# Fitting a helical minibinder to a ChrR cupin-like domain

The surface this binder covers has two parts: a stretch of β-strands with both greasy and polar side chains, and the loop at the target's N-terminus. The target is a bacterial ChrR cupin-like domain-containing protein, and the 74-residue minibinder meets it mainly with its second and third helices.

Target sequence: MNLRNNSDLQWIHFTDDKGRFDYPINYSGAVLSVQDDGHIDLLYRWEPDSYCHFHRHVCHTTSTVLQGELHVTDVDADGQTGEKRVRMAGDYAAKDPGDVHMEHGGPDGAVVLFHLYAPDGKLADFLGPDGEVLTTITLEDMTTGRIAQQAA

Starting binder: MSEAERFLASAIQEIASEMGSHADDAEEAIALLARLYDNFRRQGADPDEVFRRVRQVLELLIEANRRDSSRWRR

Computed backbone of the complex, before any changes:
């Protein structure tokens, strides 16, 4: 069962081209559907043992792990890492705006389904290692591919 | 049987029908939906959202299996 390599989707690949982080950033996202009222479905995949950008959710987000493992570390307002947890296939979570996370794929990576409610089209703030906002990720960025230029 | 339990049973039956030629994939898909359903219920998610997400996941799984099964049988 191959949920990772759907060639019919437009995958946006995320990396750390400027070397801002001391861990590997290697994951991709694709838009599955967009509704006029601001509901958005995304499919994300993490490569094995690879991280997403340090980020803050700016819209209501639900996530469902479909394959592999997603390792999550919460980060508090003081930048201190909190509890770590492993989300296995079948896990569901709902998050309000404002939460800050680092996430990485397990030994076999991860595939995660996201549903976002973002009527203003703003999805997440990508943060630098010191918590500075590098960019705000938008729906337009995900549909055009410009995000790779902005986050790099 | 509750409406939610009936829906889950129907989704499992659909997996068996659509993916049964790939027994390991069908078993994995059934286990995924069962865990997902239990997780939604434990978190007290809105029932309409639960149905929507389970249906969406089911469709993704069936579509993925169809891509893998595109070859002709002889």
């Amino acid at each position: 069962m191959n949920l990772r390599n759907n060639s019919d989707l437009q995958w946006i690949h995320f990396t750390d081209d400027k070397g801002r982080f001391d861990y590997p950033i290697n994951y991709s996202g694709a838009v599955l559907s967009v509704q006029d009222d601001g509901h958005i479905d995304l499919l994300y995949r993490w490569e094995p043992d690879s991280y997403c950008h340090f980020h803050r959710h700016v819209c209501h987000t639900t996530s469902t792990v479909l394959q592999g493992e997603l390792h999550v570390t919460d980060v508090d307002a003081d930048g201190q890492t909190g509890e770590k947890r492993v989300r296995m296939a079948g896990d569901y979570a709902a998050k309000d705006p404002g939460d800050v996370h680092m996430e990485h794929g397990g030994p076999d990576g991860a595939v995660v389904l996201f549903h976002l409610y973002a009527p203003d089209g703003k999805l997440a703030d990508f943060l630098g290692p010191d918590g500075e906002v590098l960019t705000t990720i938008t729906l337009e960025d995900m549909t055009t591919g410009r995000i790779a230029q902005q986050a790099a | 049987m509750s409406e939610a339990e009936r829906f889950l049973a129907s989704a499992i039956q659909e997996i068996a029908s659509e993916m049964g030629s790939h027994a390991d994939d069908a078993e994995e898909a059934i286990a995924l939906l069962a865990r997902l359903y239990d997780n939604f219920r434990r978190q007290g998610a809105d029932p309409d959202e639960v149905f929507r997400r389970v249906r969406q996941v089911l469709e993704l799984l069936i579509e993925a299996n169809r891509r893998d099964s595109s070859r002709w049988r002889r």

Nobody has measured binding here, so every structure and effect below comes from computation. Each candidate carries mutations in the binder and is compared with the parent sequence, the best design up to that point.

## Helix 2 and the strands

Does a candidate with Asn39 to Phe, Leu61 to Gly and Asp68 to Asn outperform the parent sequence at binding?

Prediction: No, it underperforms badly, with no reliable pose. In the parent, Asn39 grazes the target's Gly90 to Tyr92, Leu61 rests on its Met1 and Leu3, and Asp68 hydrogen-bonds to its Asn2 backbone. Glycine removes a greasy side chain and tends to loosen helices, but any of the three could be responsible.

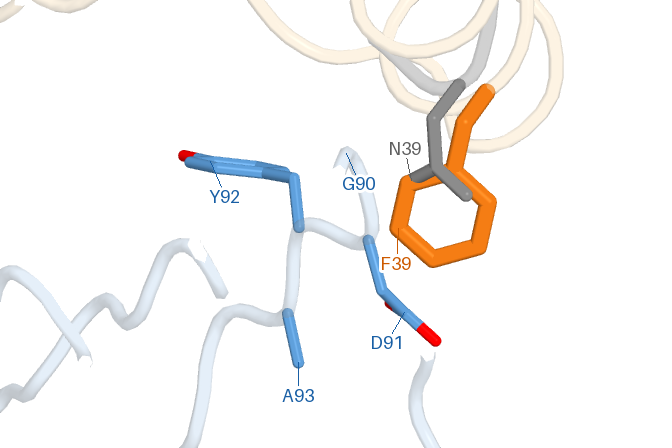
Asn39 to Phe, laid onto the parent's pose near Gly90 to Ala93, with the old side chain gray, the new one orange and target residues blue. Only one of the repeated predictions is pictured each time, with dashes for its possible hydrogen bonds; a bond that most other predictions lack is treated as absent in the text.

What happens to binding with Leu36 to Ala and Phe40 to Tyr?

Prediction: It likely goes up. Ala36 only brushes the target's Thr64, where leucine sat against it. Tyr40 keeps phenylalanine's contact with the target's Tyr92 and now also packs and hydrogen-bonds with Thr64. The smaller residue may make room for the hydroxyl, though neither mutation is tried alone. Both carry forward.

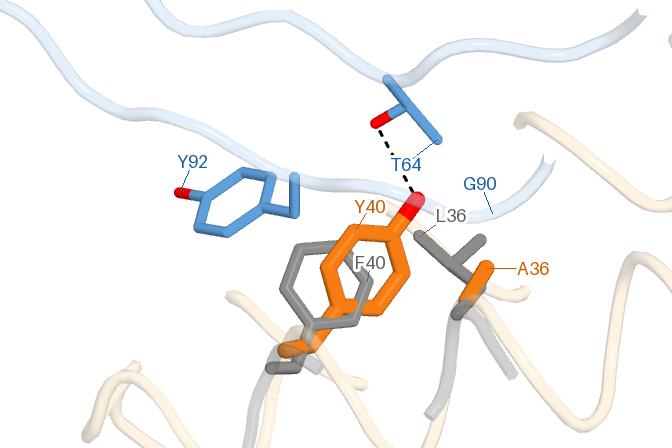
Phe40 to Tyr and Leu36 to Ala beside the target's Thr64, Gly90 and Tyr92.

Imagine a version that differs from the parent sequence only by Gln56 to Asp. How would its affinity compare?

Prediction: Much lower, and the model cannot settle on a pose. Gln56, on helix 3, hydrogen-bonds to the target's Asp41 and leans on its Leu113. Aspartate is shorter and would put one negative charge near another, which probably explains the drop.

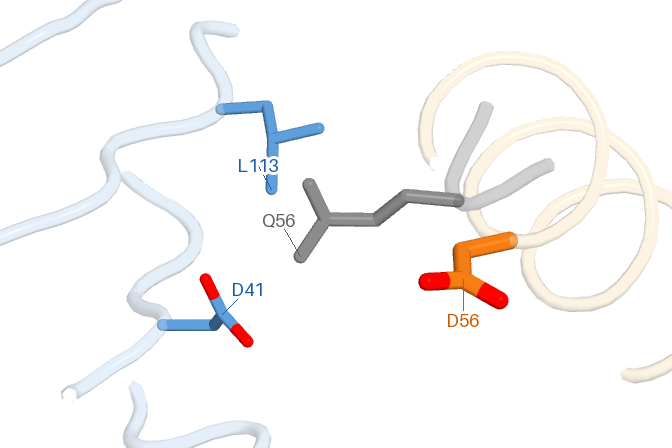
Gln56 to Asp, laid onto the parent's pose near the target's Asp41 and Leu113.

## The N-terminal loop and its surroundings

Does Glu28 to Pro enhance binding?

Prediction: No, it reduces binding sharply, leaving the placement uncertain. Glu28 lies against the target's Met1. Proline lacks a backbone NH and may distort helix 2 as well as giving up that contact.

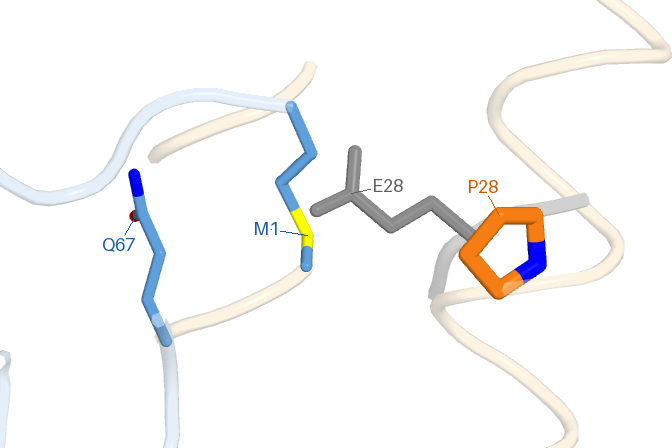
Glu28 to Pro near the target's Met1 and Gln67.

Does the Asp68 to Ile candidate outperform the parent sequence?

Prediction: No, it falls far behind and has no dependable pose. In this parent, Asp68 only skims the target's Met1 and Asn2, so contacts hardly explain the size of the loss. Its backbone hydrogen bond in the starting design suggests that a polar group suits the spot.

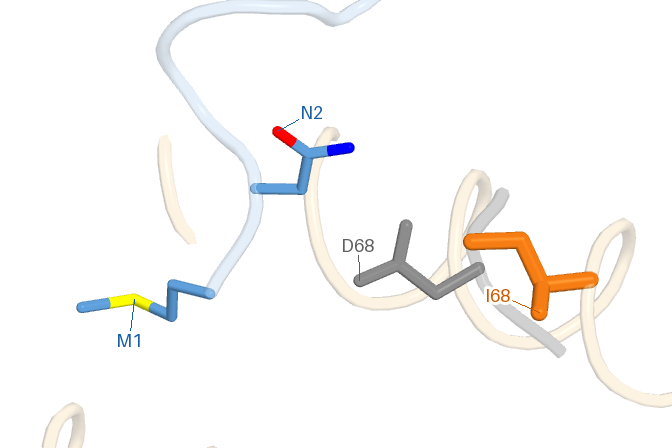
Asp68 to Ile beside the target's Met1 and Asn2.

What happens to binding with Leu32 to Tyr, Ala36 to Gln and Arg67 to Gln?

Prediction: It likely goes down a long way, and no clear pose emerges. Leu32 nestles against the target's Leu66 and Ala89, Ala36 sits near its Thr64, and Arg67 touches its Asn6. Two larger side chains could crowd helix 2 off the strands, but the effects cannot be separated.

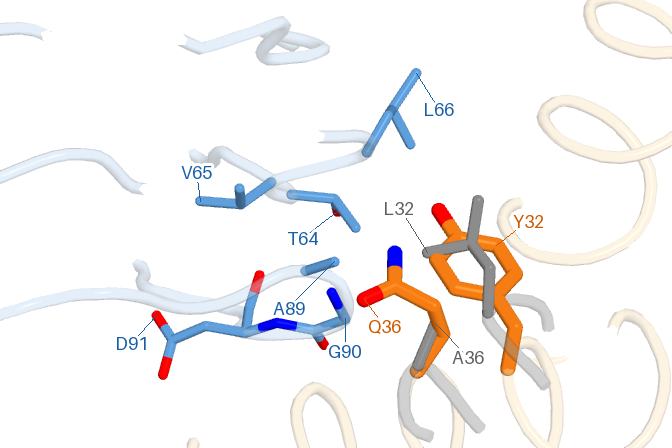
Leu32 to Tyr and Ala36 to Gln, laid onto the parent's pose near the target's Thr64, Leu66 and Ala89.

Imagine the parent sequence with Arg35 to Glu and Leu61 to Pro. How would its affinity compare?

Prediction: Far lower, with no trustworthy pose. Arg35 donates a hydrogen bond to the target's Ala89 backbone, whereas glutamate would bring a negative charge toward its Asp91. Proline may kink helix 3 where Leu61 meets the target's Met1 and Leu3. Either could be enough.

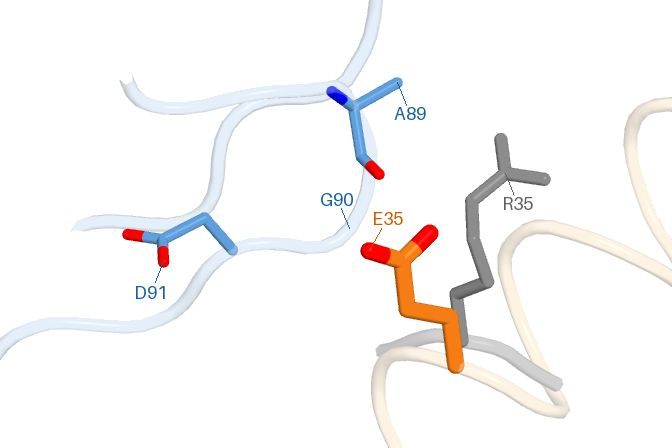
Arg35 to Glu, laid onto the parent's pose near the target's Ala89, Gly90 and Asp91.

Does combining Leu61 to Met with Arg67 to Ser enhance binding?

Prediction: No, it greatly reduces binding. Met61 still reaches the target's Met1 but loses Leu3, and Ser67 has no lasting contact where arginine touched the target's Asn6. Both changes weaken the modelled grip on the N-terminal loop, which may account for the result.

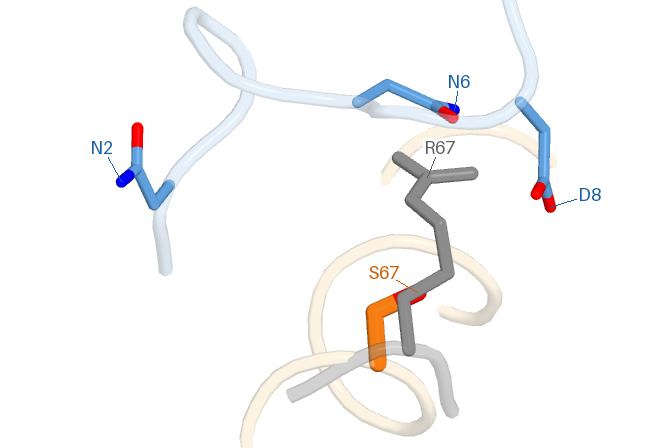
Arg67 to Ser near the target's Asn2, Asn6 and Asp8.

## The strand face around Leu66 and Tyr92

Does the Val57 to Ile candidate outperform the parent sequence?

Prediction: Yes, it outperforms. Isoleucine sits on the target's Leu66 as valine did, and its extra carbon probably fills this greasy patch better. Neighbors adjust too: Leu60 trades the target's Leu113 for Leu43, Gln56 packs against its Asp41, and Ala45 reaches its Tyr92. This becomes the parent sequence.

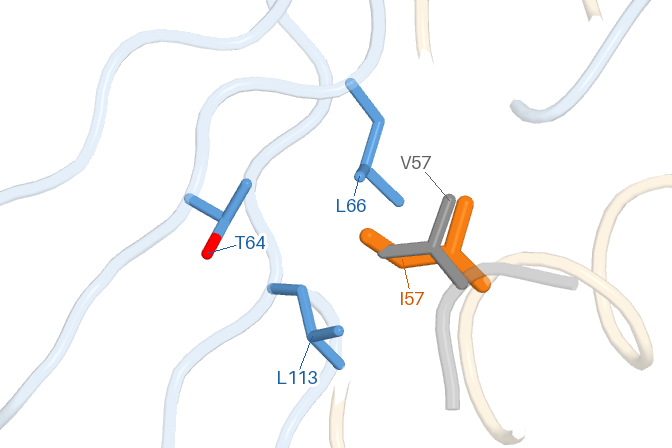
Val57 to Ile near the target's Thr64, Leu66 and Leu113.

What happens to binding with Glu3 to Ala and Gln43 to Ala?

Prediction: It likely stays put. Position 3, on helix 1, makes no steady contact either way. Ala43 loses glutamine's hydrogen bond to the target's Tyr92 backbone but still touches that residue, so the bond appears dispensable. The parent sequence stays.

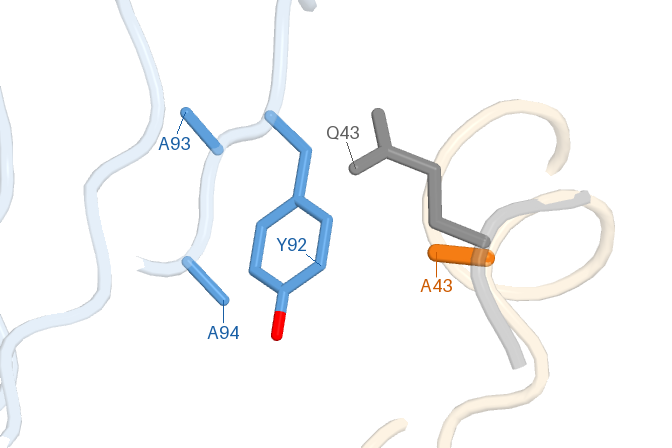
Gln43 to Ala beside the target's Tyr92, Ala93 and Ala94.

Imagine changing only Arg35 to Lys. How would the affinity compare?

Prediction: Comparable, roughly unchanged. Lysine stays against the target's Gly90 but drops the hydrogen bond to its Ala89 backbone. Keeping a long, positive side chain may be sufficient here. The mutation is not adopted from this candidate.

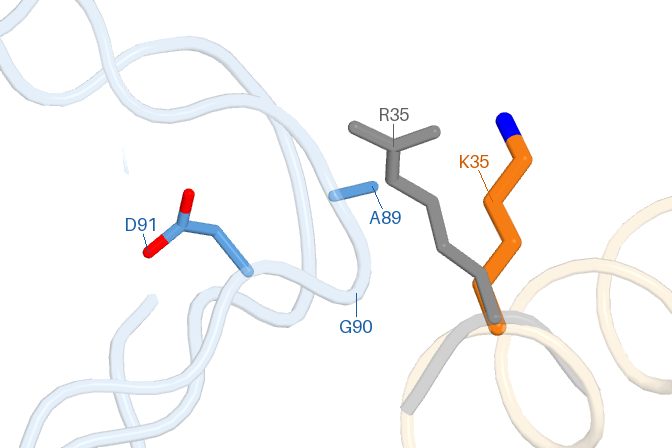
Arg35 to Lys beside the target's Ala89, Gly90 and Asp91.

Does the combination of Glu28 to Tyr, Gln56 to His and Leu61 to Met enhance binding?

Prediction: No, it reduces binding severely, and the pose becomes unreliable. Glu28 and Leu61 both touch the target's Met1, while Gln56 hydrogen-bonds to its Asp41. A rigid histidine may not match glutamine's reach, but with three contacts altered, the cause stays open.

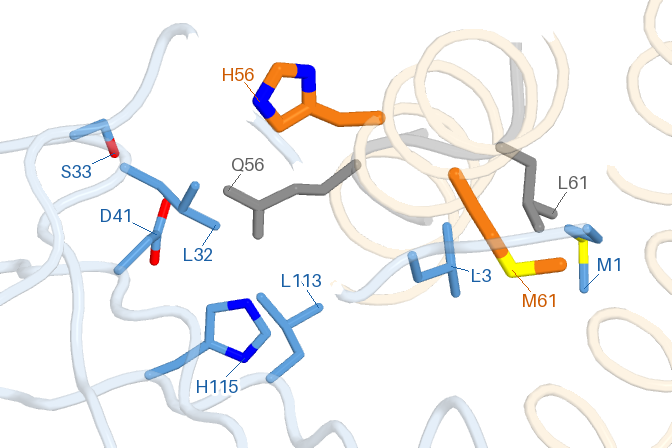
Gln56 to His and Leu61 to Met, laid onto the parent's pose near the target's Met1, Leu3, Asp41 and Leu113.

## Along Ala89 to Tyr92

Does a candidate with Arg35 to Lys, Ala45 to Ile and Arg74 to Gln outperform the parent sequence?

Prediction: Yes, it does better. Here Lys35 keeps arginine's contacts with the target's Ala89 and Gly90 and adds a salt bridge to Asp91. Ile45 offers the target's Tyr92 a larger greasy surface, while position 74 still has no steady contact.

Elsewhere, Asn39 gains packing on the target's Tyr92, Ile57 reaches its Leu113, and Asp68 regains the bond to its Asn2. Tyr40's packing on Thr64, Gln43's backbone bond and Arg53's salt bridge to Asp41 are lost. Lysine alone made little difference, so Ile45 or the combination may be responsible. All three mutations carry forward.

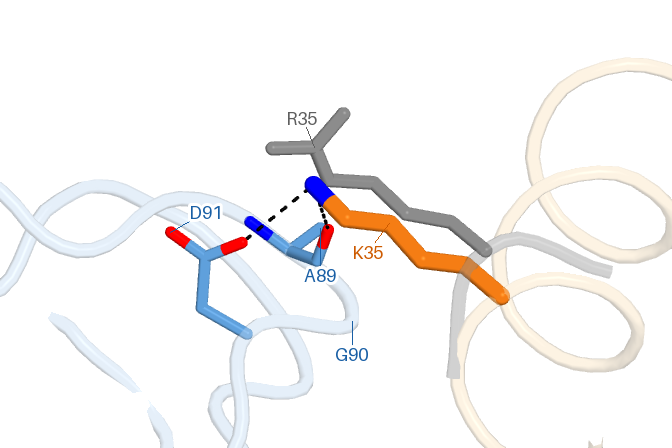
Arg35 to Lys with the target's Ala89, Gly90 and Asp91.

What happens to binding with Ile30 to Thr, Asn39 to Arg and Gln43 to Gly?

Prediction: It likely goes down steeply, with no convincing pose. Asn39 now hydrogen-bonds to the target's Gly90 backbone and, like Gln43, touches its Tyr92. Arginine may be too long for that fit, and glycine may fray the helix. Ile30 has no steady target contact but could support the fold.

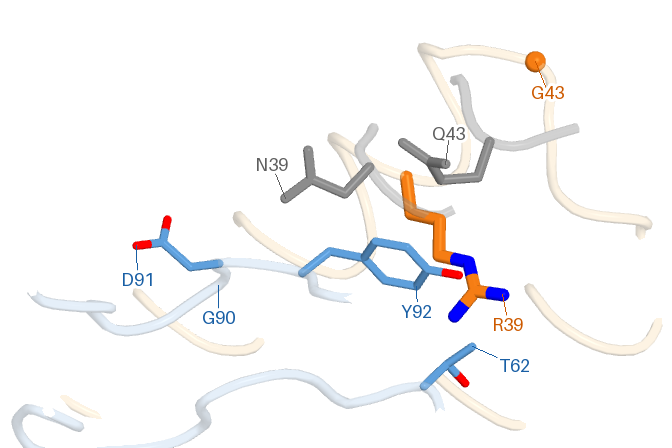
Asn39 to Arg and Gln43 to Gly, laid onto the parent's pose near the target's Thr62, Gly90 and Tyr92.

Imagine the parent sequence with Glu28 to Lys, Lys35 to His and Asp68 to Tyr. How would its affinity compare?

Prediction: Much lower, and the binder finds no firm placement. Histidine, shorter and mostly neutral, is unlikely to keep Lys35's salt bridge to the target's Asp91. The other two mutations replace acidic residues touching its Met1 and Asn2, so the blame may be shared.

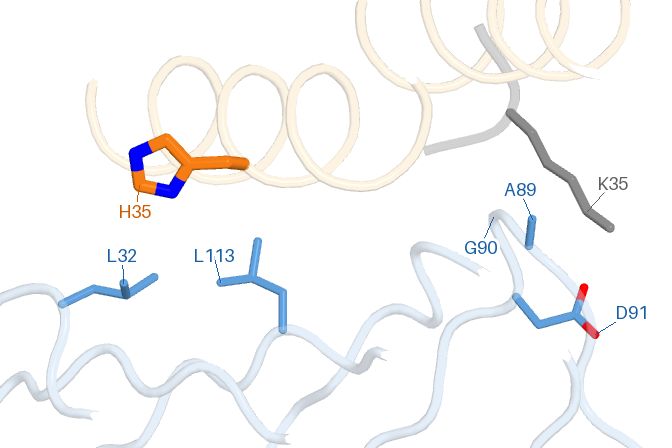
Lys35 to His, laid onto the parent's pose near the target's Ala89, Gly90 and Asp91.

Does pairing Ile30 to Ser with Asn39 to Arg enhance binding?

Prediction: No, it reduces binding heavily, again without a secure pose. Gln43 is intact this time, so losing it is not needed for such a drop. Suspicion falls on replacing Asn39 beside the target's Gly90, or on a polar residue at position 30.

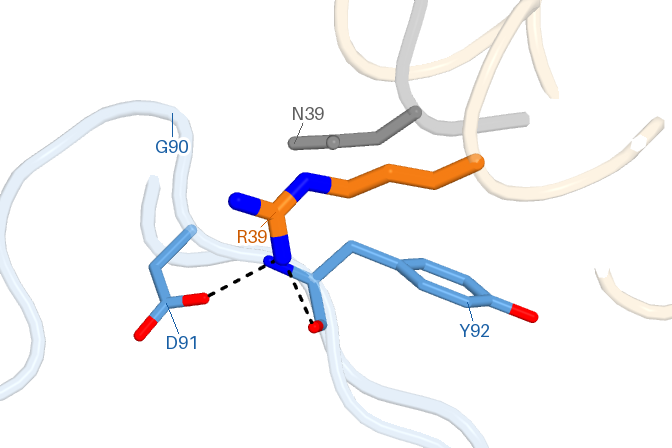
Asn39 to Arg beside the target's Gly90, Asp91 and Tyr92.

Does a candidate with Gln43 to Ala and Arg71 to Ala outperform the parent sequence?

Prediction: No, they perform alike. Ala43 maintains contact with the target's Tyr92, and Arg71 had only a glancing touch on its Asn5 to lose. Arg53 picks up a hydrogen bond to the target's Thr62 without evident benefit. The parent sequence is kept.

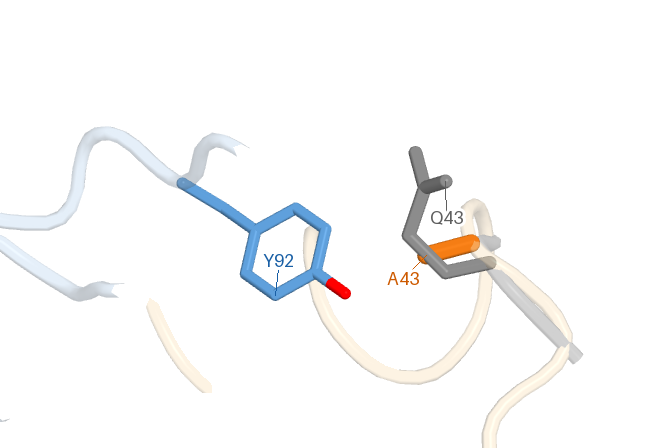
Gln43 to Ala against the target's Tyr92.

What happens to binding with Asn39 to Arg alone?

Prediction: It likely plummets, and no credible pose remains. This mutation is therefore enough by itself for a loss like those of the other Arg39 candidates. Despite the target's nearby acidic Asp91, the site seems to need asparagine's compact fit against Gly90 and Tyr92.

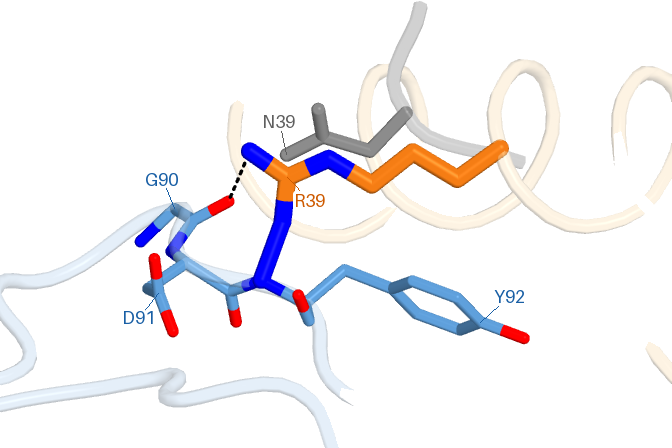
Asn39 to Arg near the target's Gly90, Asp91 and Tyr92.

## The whole interface

The best design carries Arg35 to Lys, Leu36 to Ala, Phe40 to Tyr, Ala45 to Ile, Val57 to Ile and Arg74 to Gln. It is predicted to bind far better than the starting binder, with a confidently modelled interface.

Final binder: MSEAERFLASAIQEIASEMGSHADDAEEAIALLAKAYDNYRRQGIDPDEVFRRVRQILELLIEANRRDSSRWRQ

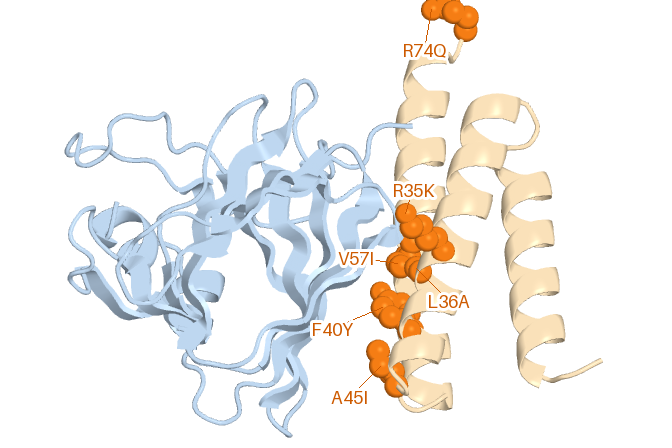
The final complex, with the target pale blue, the binder pale orange and side chains that differ from the start as orange spheres.

On the strands, the predictions favor greasy side chains of moderate size: Leu32 and Ile57 on the target's Leu66, Leu60 on its Leu43, and Ile45 on its Tyr92. Tyr40, accompanied by a small Ala36, touches that same tyrosine and hydrogen-bonds to the target's Thr64.

Polar partners surround this core. Lysine or arginine suits position 35, near the target's Ala89 and Asp91. A compact Asn39 bonds to its Gly90 backbone, and Gln56 bonds to its Asp41 and His115, with Arg52 also pairing with Asp41. Position 43 tolerates alanine.

At the N-terminal loop, the models favor keeping Asp25, Glu28 and Leu61 around the target's Met1, Asp68 at its Asn2, and Arg67 at its Asn6 and Asp8. The evidence for Leu61 and Arg67 comes only from combined mutations.

The clearest changes to avoid, each predicted to be very costly alone, are proline at 28, arginine at 39, aspartate at 56 and isoleucine at 68.